A nanobody against a Deinococcus NucS domain protein

The target, from an endonuclease NucS domain-containing protein of Deinococcus: MGLYAQDADGNYVVVELKRNNATQEAVHQLSRYVEAMSNTLPITARVRGILAAPGITRPAALSLERAGLEFREMQALPSARVTAAQPTLF

The starting nanobody: QVQLQESGGGLVQPGGSLRLSCAASGFAFSLLSMRWYRQAPGEEREFVAFITSSGSDTNYADSVKGRFTISRDNGKNTLYLQMNSLKPEDTAVYFCVAKHYNRPASWGQGTQVTVSS

Modelled complex:
């Protein structure tokens, strides 16, 4: 489930929320959202991608870092009500 | 550390063909869209071609459509540009570009393409 926003510096931020520990699949899913957003913007624009989950596998963490994406540890959500991301909105 | 190394440039006659390669390392190549840019002497860098991370979608500058084909091999971390029907106006240094997320794009050193009789 993905969300988008802008941070305090005006950078575009794509957030992928996971209920369970994030794996390589979650990294690829986040990457697709970030890629789509980034491709609507100038080559100089910065787009942050944040994977938010209770934990992350070692291979996924390495892939995230190599892609320039971020991880935020979060407690497991008991019943998530998260708005889907709109990567083509811009 | 990110590395992008172009190769395959050279001198070619009008109407000829060249295939450029870009060897990539130090980042998640298979997760990033890739691009070719070129720069002629005294000119600004100009977009040439774009390919998505999976290779499923491409886009080209109008001046090269139908003559150039961008492709990638994610198993070899390599980006390609097939250039056919070359013209003198294609003469330029060609750059491989990785647009990273949340950091500046990485540019290769470039490879010279010269189209001349």

The site on the target combines helical residues (S31, V34, E35, S38, N39, R66, A67), strand residues (R46, V47) and loop residues (I43, T44, A45, G68, L69). At the start, the nanobody's CDR1 and CDR2 lie mainly against the helices, while CDR3 also reaches the loops and strands. Numbering is sequential along each chain and follows no antibody scheme.

Every structure and outcome here is computed, so all statements about binding are predictions, not measurements. Each mutant is made from the incumbent, the best design so far, and compared with it. Edits always refer to the nanobody.

1. N102T, in CDR3, is favored by the calculation and becomes the incumbent. The asparagine packs against target R48 and hydrogen-bonds to target E70 and, through its backbone, to target R46. The shorter, branched threonine keeps only the R48 packing. Elsewhere, binder A105 settles against target I43, while binder F27 and A28 lose their hydrogen bonds to target R66. With so much lost, the contacts do not readily explain the gain.

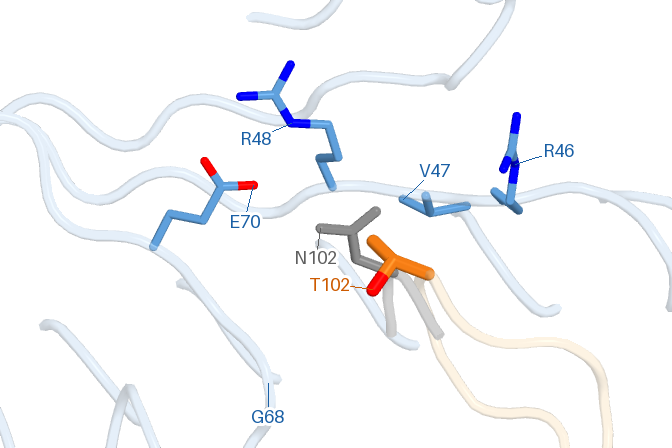
N102T near target R46, V47, R48, G68 and E70, with the old side chain in gray, the new one in orange and target residues in blue. Throughout, dashed lines are the polar contacts of just the one model drawn; the description keeps to bonds found in a majority of the models.

2. The calculation favors T52N, in CDR2, and the edit is carried forward. Both side chains only graze target E35 and N39, so the differences lie elsewhere. Binder R35 gains packing against target I43, and binder K99 and Y101 gain hydrogen bonds to the backbone of target I43 and A67, respectively. Some helix contacts go, including the bonds from binder S33 to target E35 and from K99 to target S38. The benefit may come from a small change in how the whole nanobody sits.

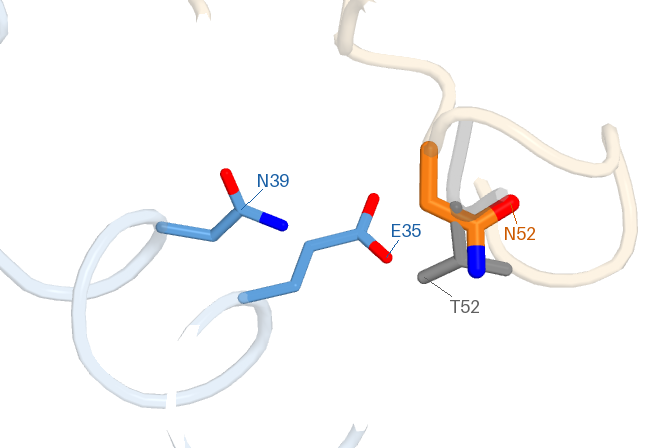
T52N beside target E35 and N39.

3. P104D, in CDR3, is disfavored, and the proline stays. Proline packs against target T44 and R46, whereas aspartate forms a salt bridge with R46. Meanwhile, binder R35 leaves target I43, and binder K99 trades the backbone of target I43 and A45 for that of S38 and P42. A surface salt bridge competes with water, and this one apparently does not repay the lost packing and loop rigidity.

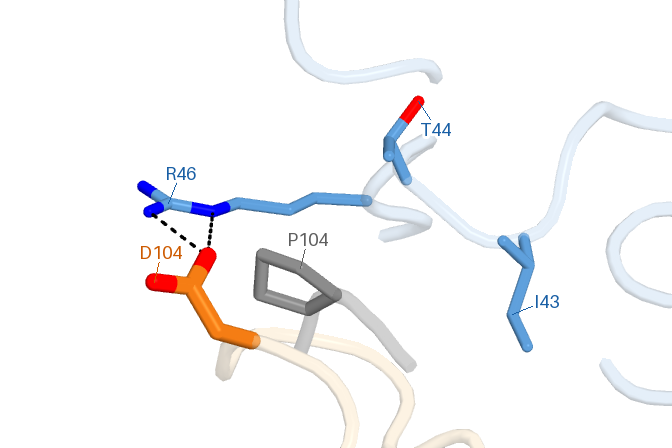
P104D with target I43, T44 and R46.

4. V97Q, at the base of CDR3, is strongly disfavored by the calculation. The valine makes only glancing contact with target I43, yet with glutamine the nanobody cannot be placed reliably on the target. A longer, polar side chain may be a poor neighbor for the isoleucine, or may disturb the base of the loop.

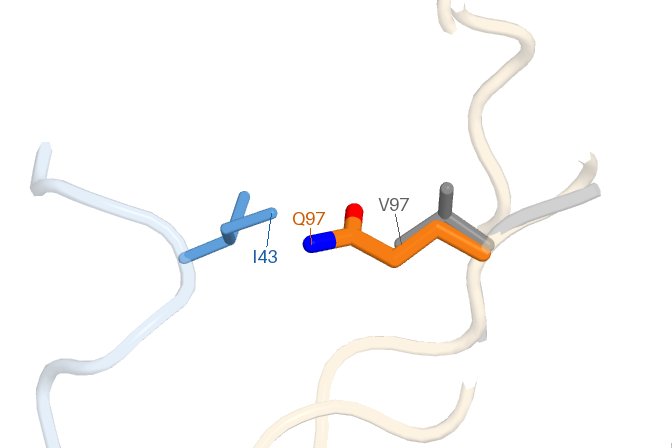
V97Q, laid onto the earlier design's pose, beside target I43.

5. With R35Y, in CDR1, the mutant is heavily disfavored. The incumbent's arginine hydrogen-bonds to target N39 and packs against target I43, a double role that suits a long aliphatic stem with a polar tip. The tyrosine mutant yields no trustworthy model of the complex. Its rigid ring probably cannot follow the same path between these residues.

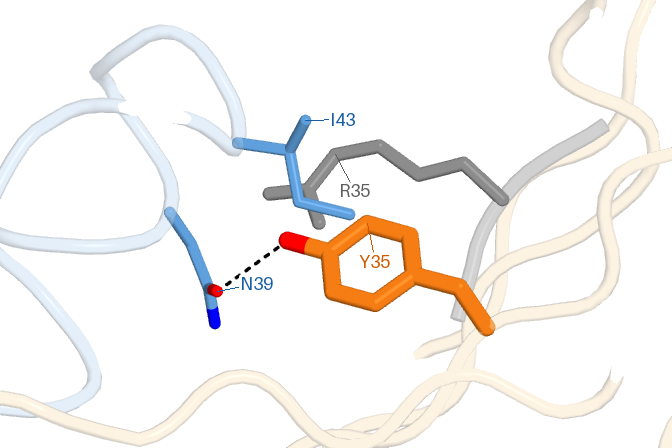
R35Y with target N39 and I43.

6. The calculation strongly disfavors K99P, in CDR3. Lysine lies against target I43 and hydrogen-bonds to the backbone of target I43 and A45, whose carbonyls are natural partners for an amino group. Proline has neither the reach nor a donor, and it constrains the binder's own backbone. Any of these could explain why no dependable binding mode emerges.

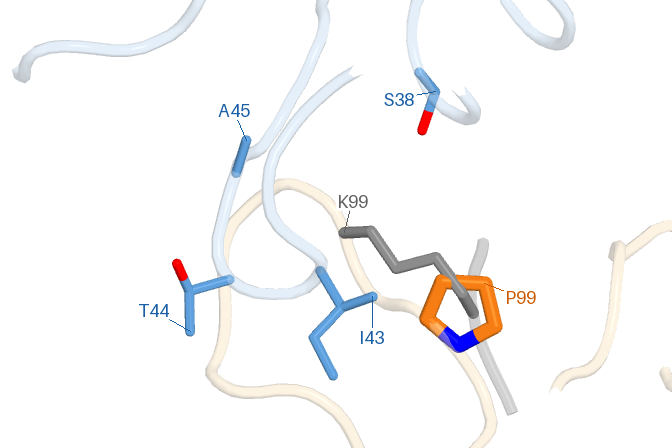
K99P, laid onto the earlier design's pose, with target S38, I43, T44 and A45.

7. T102A and A105P, made together in CDR3, are strongly favored, and both enter the incumbent. Binder T102, which by now rests against target G68, gives way to an alanine whose backbone hydrogen-bonds to target R46. Proline at 105 keeps the alanine's packing on target I43 but loses its backbone hydrogen bond to that residue. Framework Y37 of the binder also loses touch with I43. A smaller residue at 102 may let the loop approach the target strand, and proline may hold it in shape, but neither edit can be credited alone.

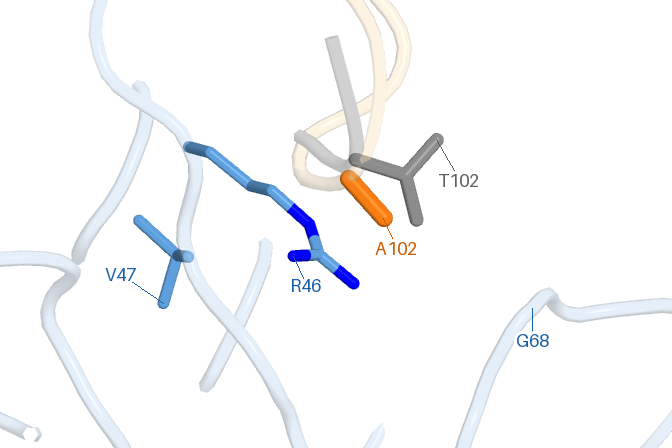
T102A with target R46, V47 and G68.

8. Y101F, in CDR3, is neither favored nor disfavored, so the incumbent keeps its tyrosine. Both rings pack against target V34, E35 and L69, and both residues pair backbone to backbone with target V47. Phenylalanine adds packing on V47 but, lacking the hydroxyl, loses the hydrogen bonds to target S31 and the A67 backbone. This suggests that the ring matters more than its polar tip.

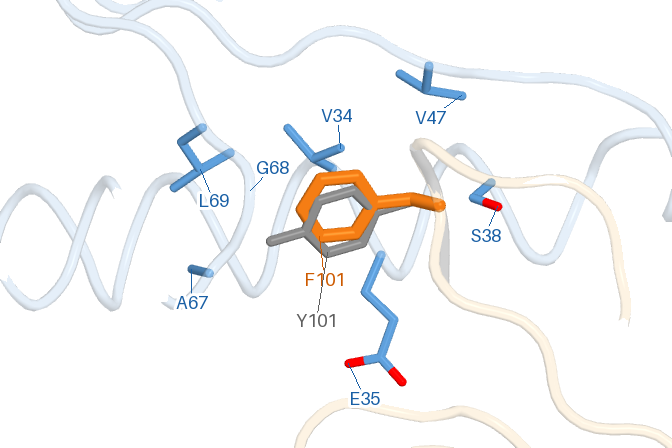
Y101F among target V34, E35, S38, V47, A67, G68 and L69.

9. The calculation is essentially indifferent to S53A, in CDR2, and the serine is retained. Serine hydrogen-bonds to target E35 through both its backbone and its side chain. Alanine preserves the backbone bond and lays its methyl group against the glutamate. The hydroxyl therefore looks dispensable, at least when something equally small replaces it.

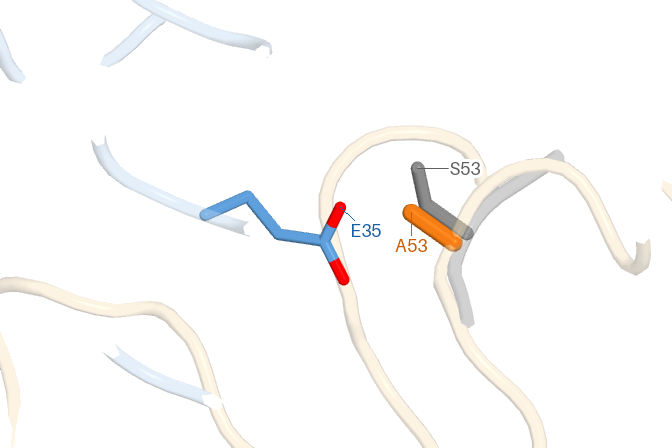
S53A beside target E35.

10. F50W in CDR2, combined with Y101T in CDR3, is strongly disfavored. In the incumbent, F50 packs against target N39, and Y101 sits among target V34, E35 and L69. The double mutant has no credible placement on the target. Tryptophan may crowd N39, and threonine is probably too small to fill the tyrosine's space, but this mutant cannot separate the two effects.

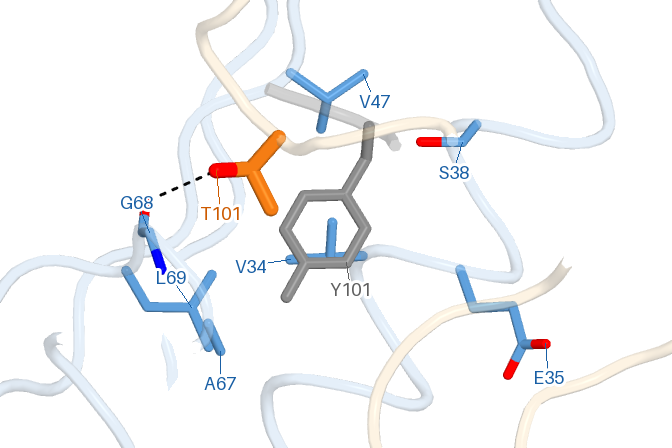
Y101T among target V34, E35, S38, V47, A67, G68 and L69.

11. S33K, in CDR1, is disfavored by a wide margin. The serine hydrogen-bonds to target N39, close against the helix. Lysine might seem a good partner for nearby target E35, but the calculation finds no convincing arrangement of the two proteins. There is probably too little room for a long, charged side chain where a short polar one fits.

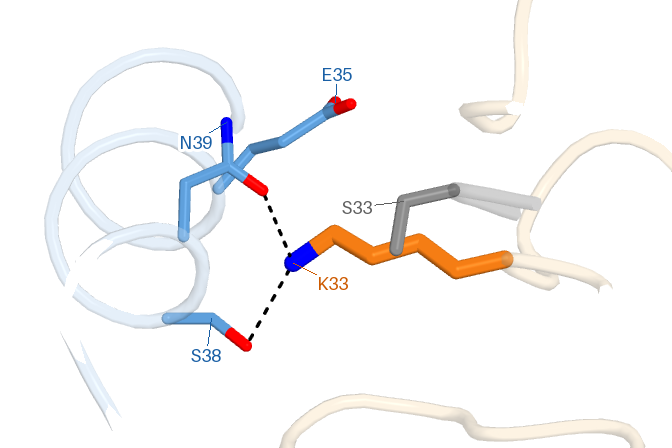
S33K with target E35, S38 and N39.

12. The calculation comes out strongly against R35T, in CDR1. In the present incumbent, the arginine's contact is its packing against target I43. Threonine makes no lasting contact with the target, and although binder V97 now packs on I43, that evidently does not compensate. Since tyrosine is also disfavored here, the position seems to need arginine's combination of length and flexibility, and perhaps its charge.

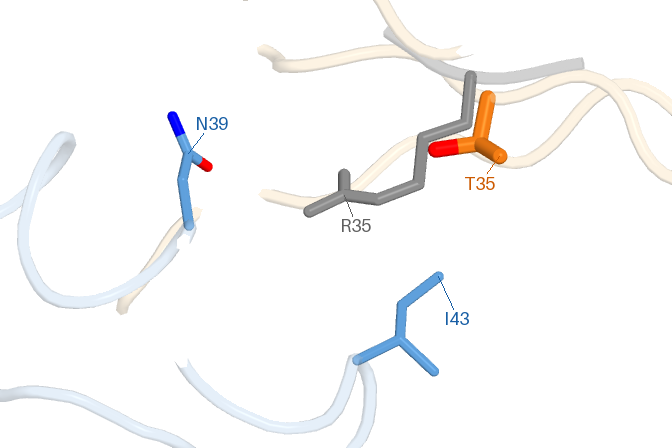
R35T with target N39 and I43.

13. S53N, in CDR2, is disfavored. Asparagine still hydrogen-bonds to target E35 and also packs against it, but the backbone bond that serine makes to E35 is gone. Alanine keeps that bond at no predicted cost. The likely lesson is that a small side chain lets the CDR2 backbone approach the glutamate, while a larger one holds it away.

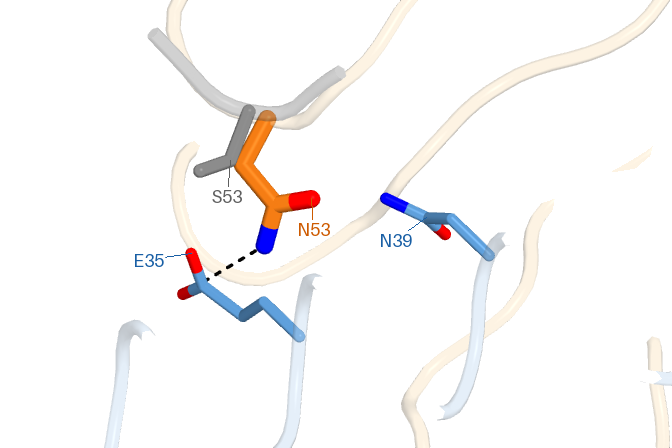
S53N with target E35 and N39.

14. V97F, at the base of CDR3, is strongly disfavored. Where valine just brushes target I43, a phenylalanine could in principle add hydrophobic contact, but the predicted complex becomes unreliable. Polar glutamine and nonpolar phenylalanine fare alike, and both are larger than valine. Limited space, or a need for a β-branched residue, is thus a better explanation than polarity alone.

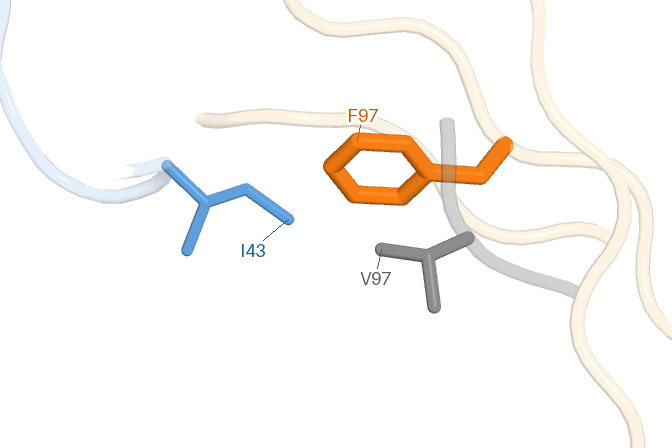
V97F beside target I43.

15. For Y101I, in CDR3, the calculation is strongly unfavorable. The tyrosine packs against target V34, E35 and L69 and hydrogen-bonds to target S31, V47 and A67. With isoleucine, no well-defined complex is predicted. Because phenylalanine is tolerated, the missing hydroxyl is unlikely to be the cause. This patch appears to need the reach and flat shape of an aromatic ring, beyond mere hydrophobicity.

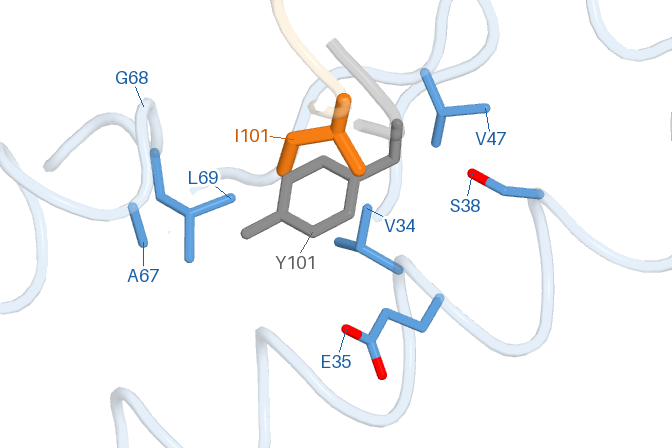
Y101I among target V34, E35, S38, V47, A67, G68 and L69.

16. S33G, in CDR1, is heavily disfavored. Serine's hydrogen bond to target N39 is replaced by one from the glycine backbone to target E35. Binder R35 moves from target I43 to N39, and binder K99 and H100 lose their bonds to the backbone of target I43 and A67, respectively. New packing by binder A28 on target R66 and binder Y37 on I43 does not offset this. Taken with the lysine result, this suggests that a small hydroxyl-bearing residue here helps align the wider interface.

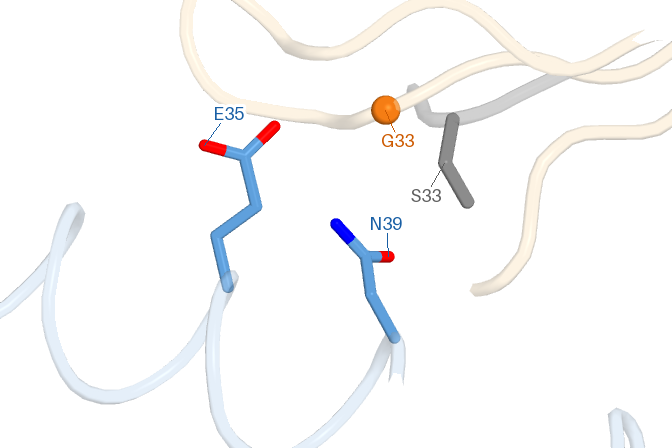
S33G with target E35 and N39.

17. K99F, in CDR3, is strongly disfavored by the calculation. Phenylalanine could in principle imitate lysine's packing against target I43, but its side chain cannot hydrogen-bond to the backbone of target I43 and A45. As with proline, the nanobody's position on the target is left uncertain. Both results point to a need for a long, flexible hydrogen-bond donor.

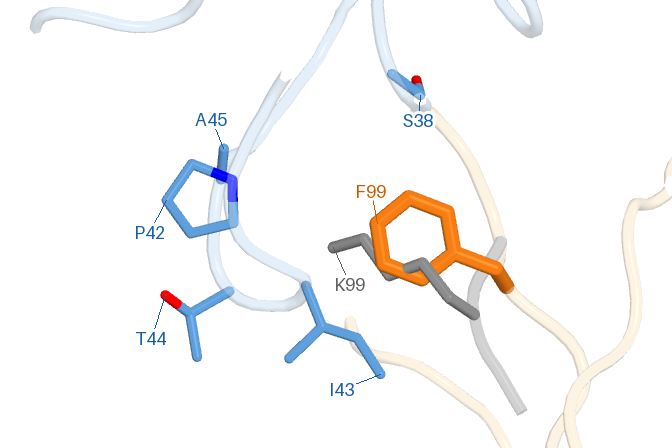
K99F with target S38, P42, I43, T44 and A45.

The best design overall is mutant 7. It carries T52N, N102A (by way of threonine) and A105P, is strongly favored over the starting nanobody, and has a confidently predicted interface.

Its sequence is: QVQLQESGGGLVQPGGSLRLSCAASGFAFSLLSMRWYRQAPGEEREFVAFINSSGSDTNYADSVKGRFTISRDNGKNTLYLQMNSLKPEDTAVYFCVAKHYARPPSWGQGTQVTVSS

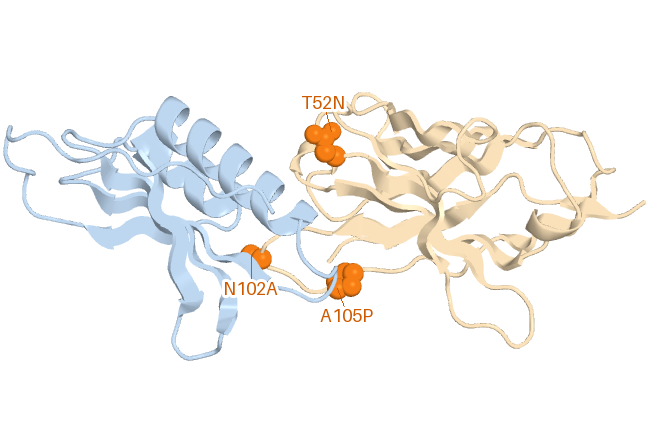
The whole final complex, with the target in pale blue, the binder in pale orange and side chains that differ from the start as orange spheres.

What the predictions favor against this target is, first, a CDR3 fitted closely to the target's backbone. Binder position 101 needs an aromatic ring, tyrosine or phenylalanine, against target V34, E35 and L69. Position 99 calls for lysine, which reaches the backbone of target I43 and A45. The main chain at 101 and 102 bonds to target V47 and R46, and alanine at 102 with proline at 105 is favored as a pair. Binder R35, K99 and P105 together pack against target I43.

Along the helix bearing target E35 and N39, the predictions favor serine at binder position 33, serine or alanine at 53, and asparagine over threonine at 52. Binder F50 packs on N39, though it is never varied alone.

The changes predicted to do harm are larger residues at 33, 53 or 97, glycine at 33, tyrosine or threonine for R35, loss of the donor at 99 or the ring at 101, and trading P104 for a salt bridge.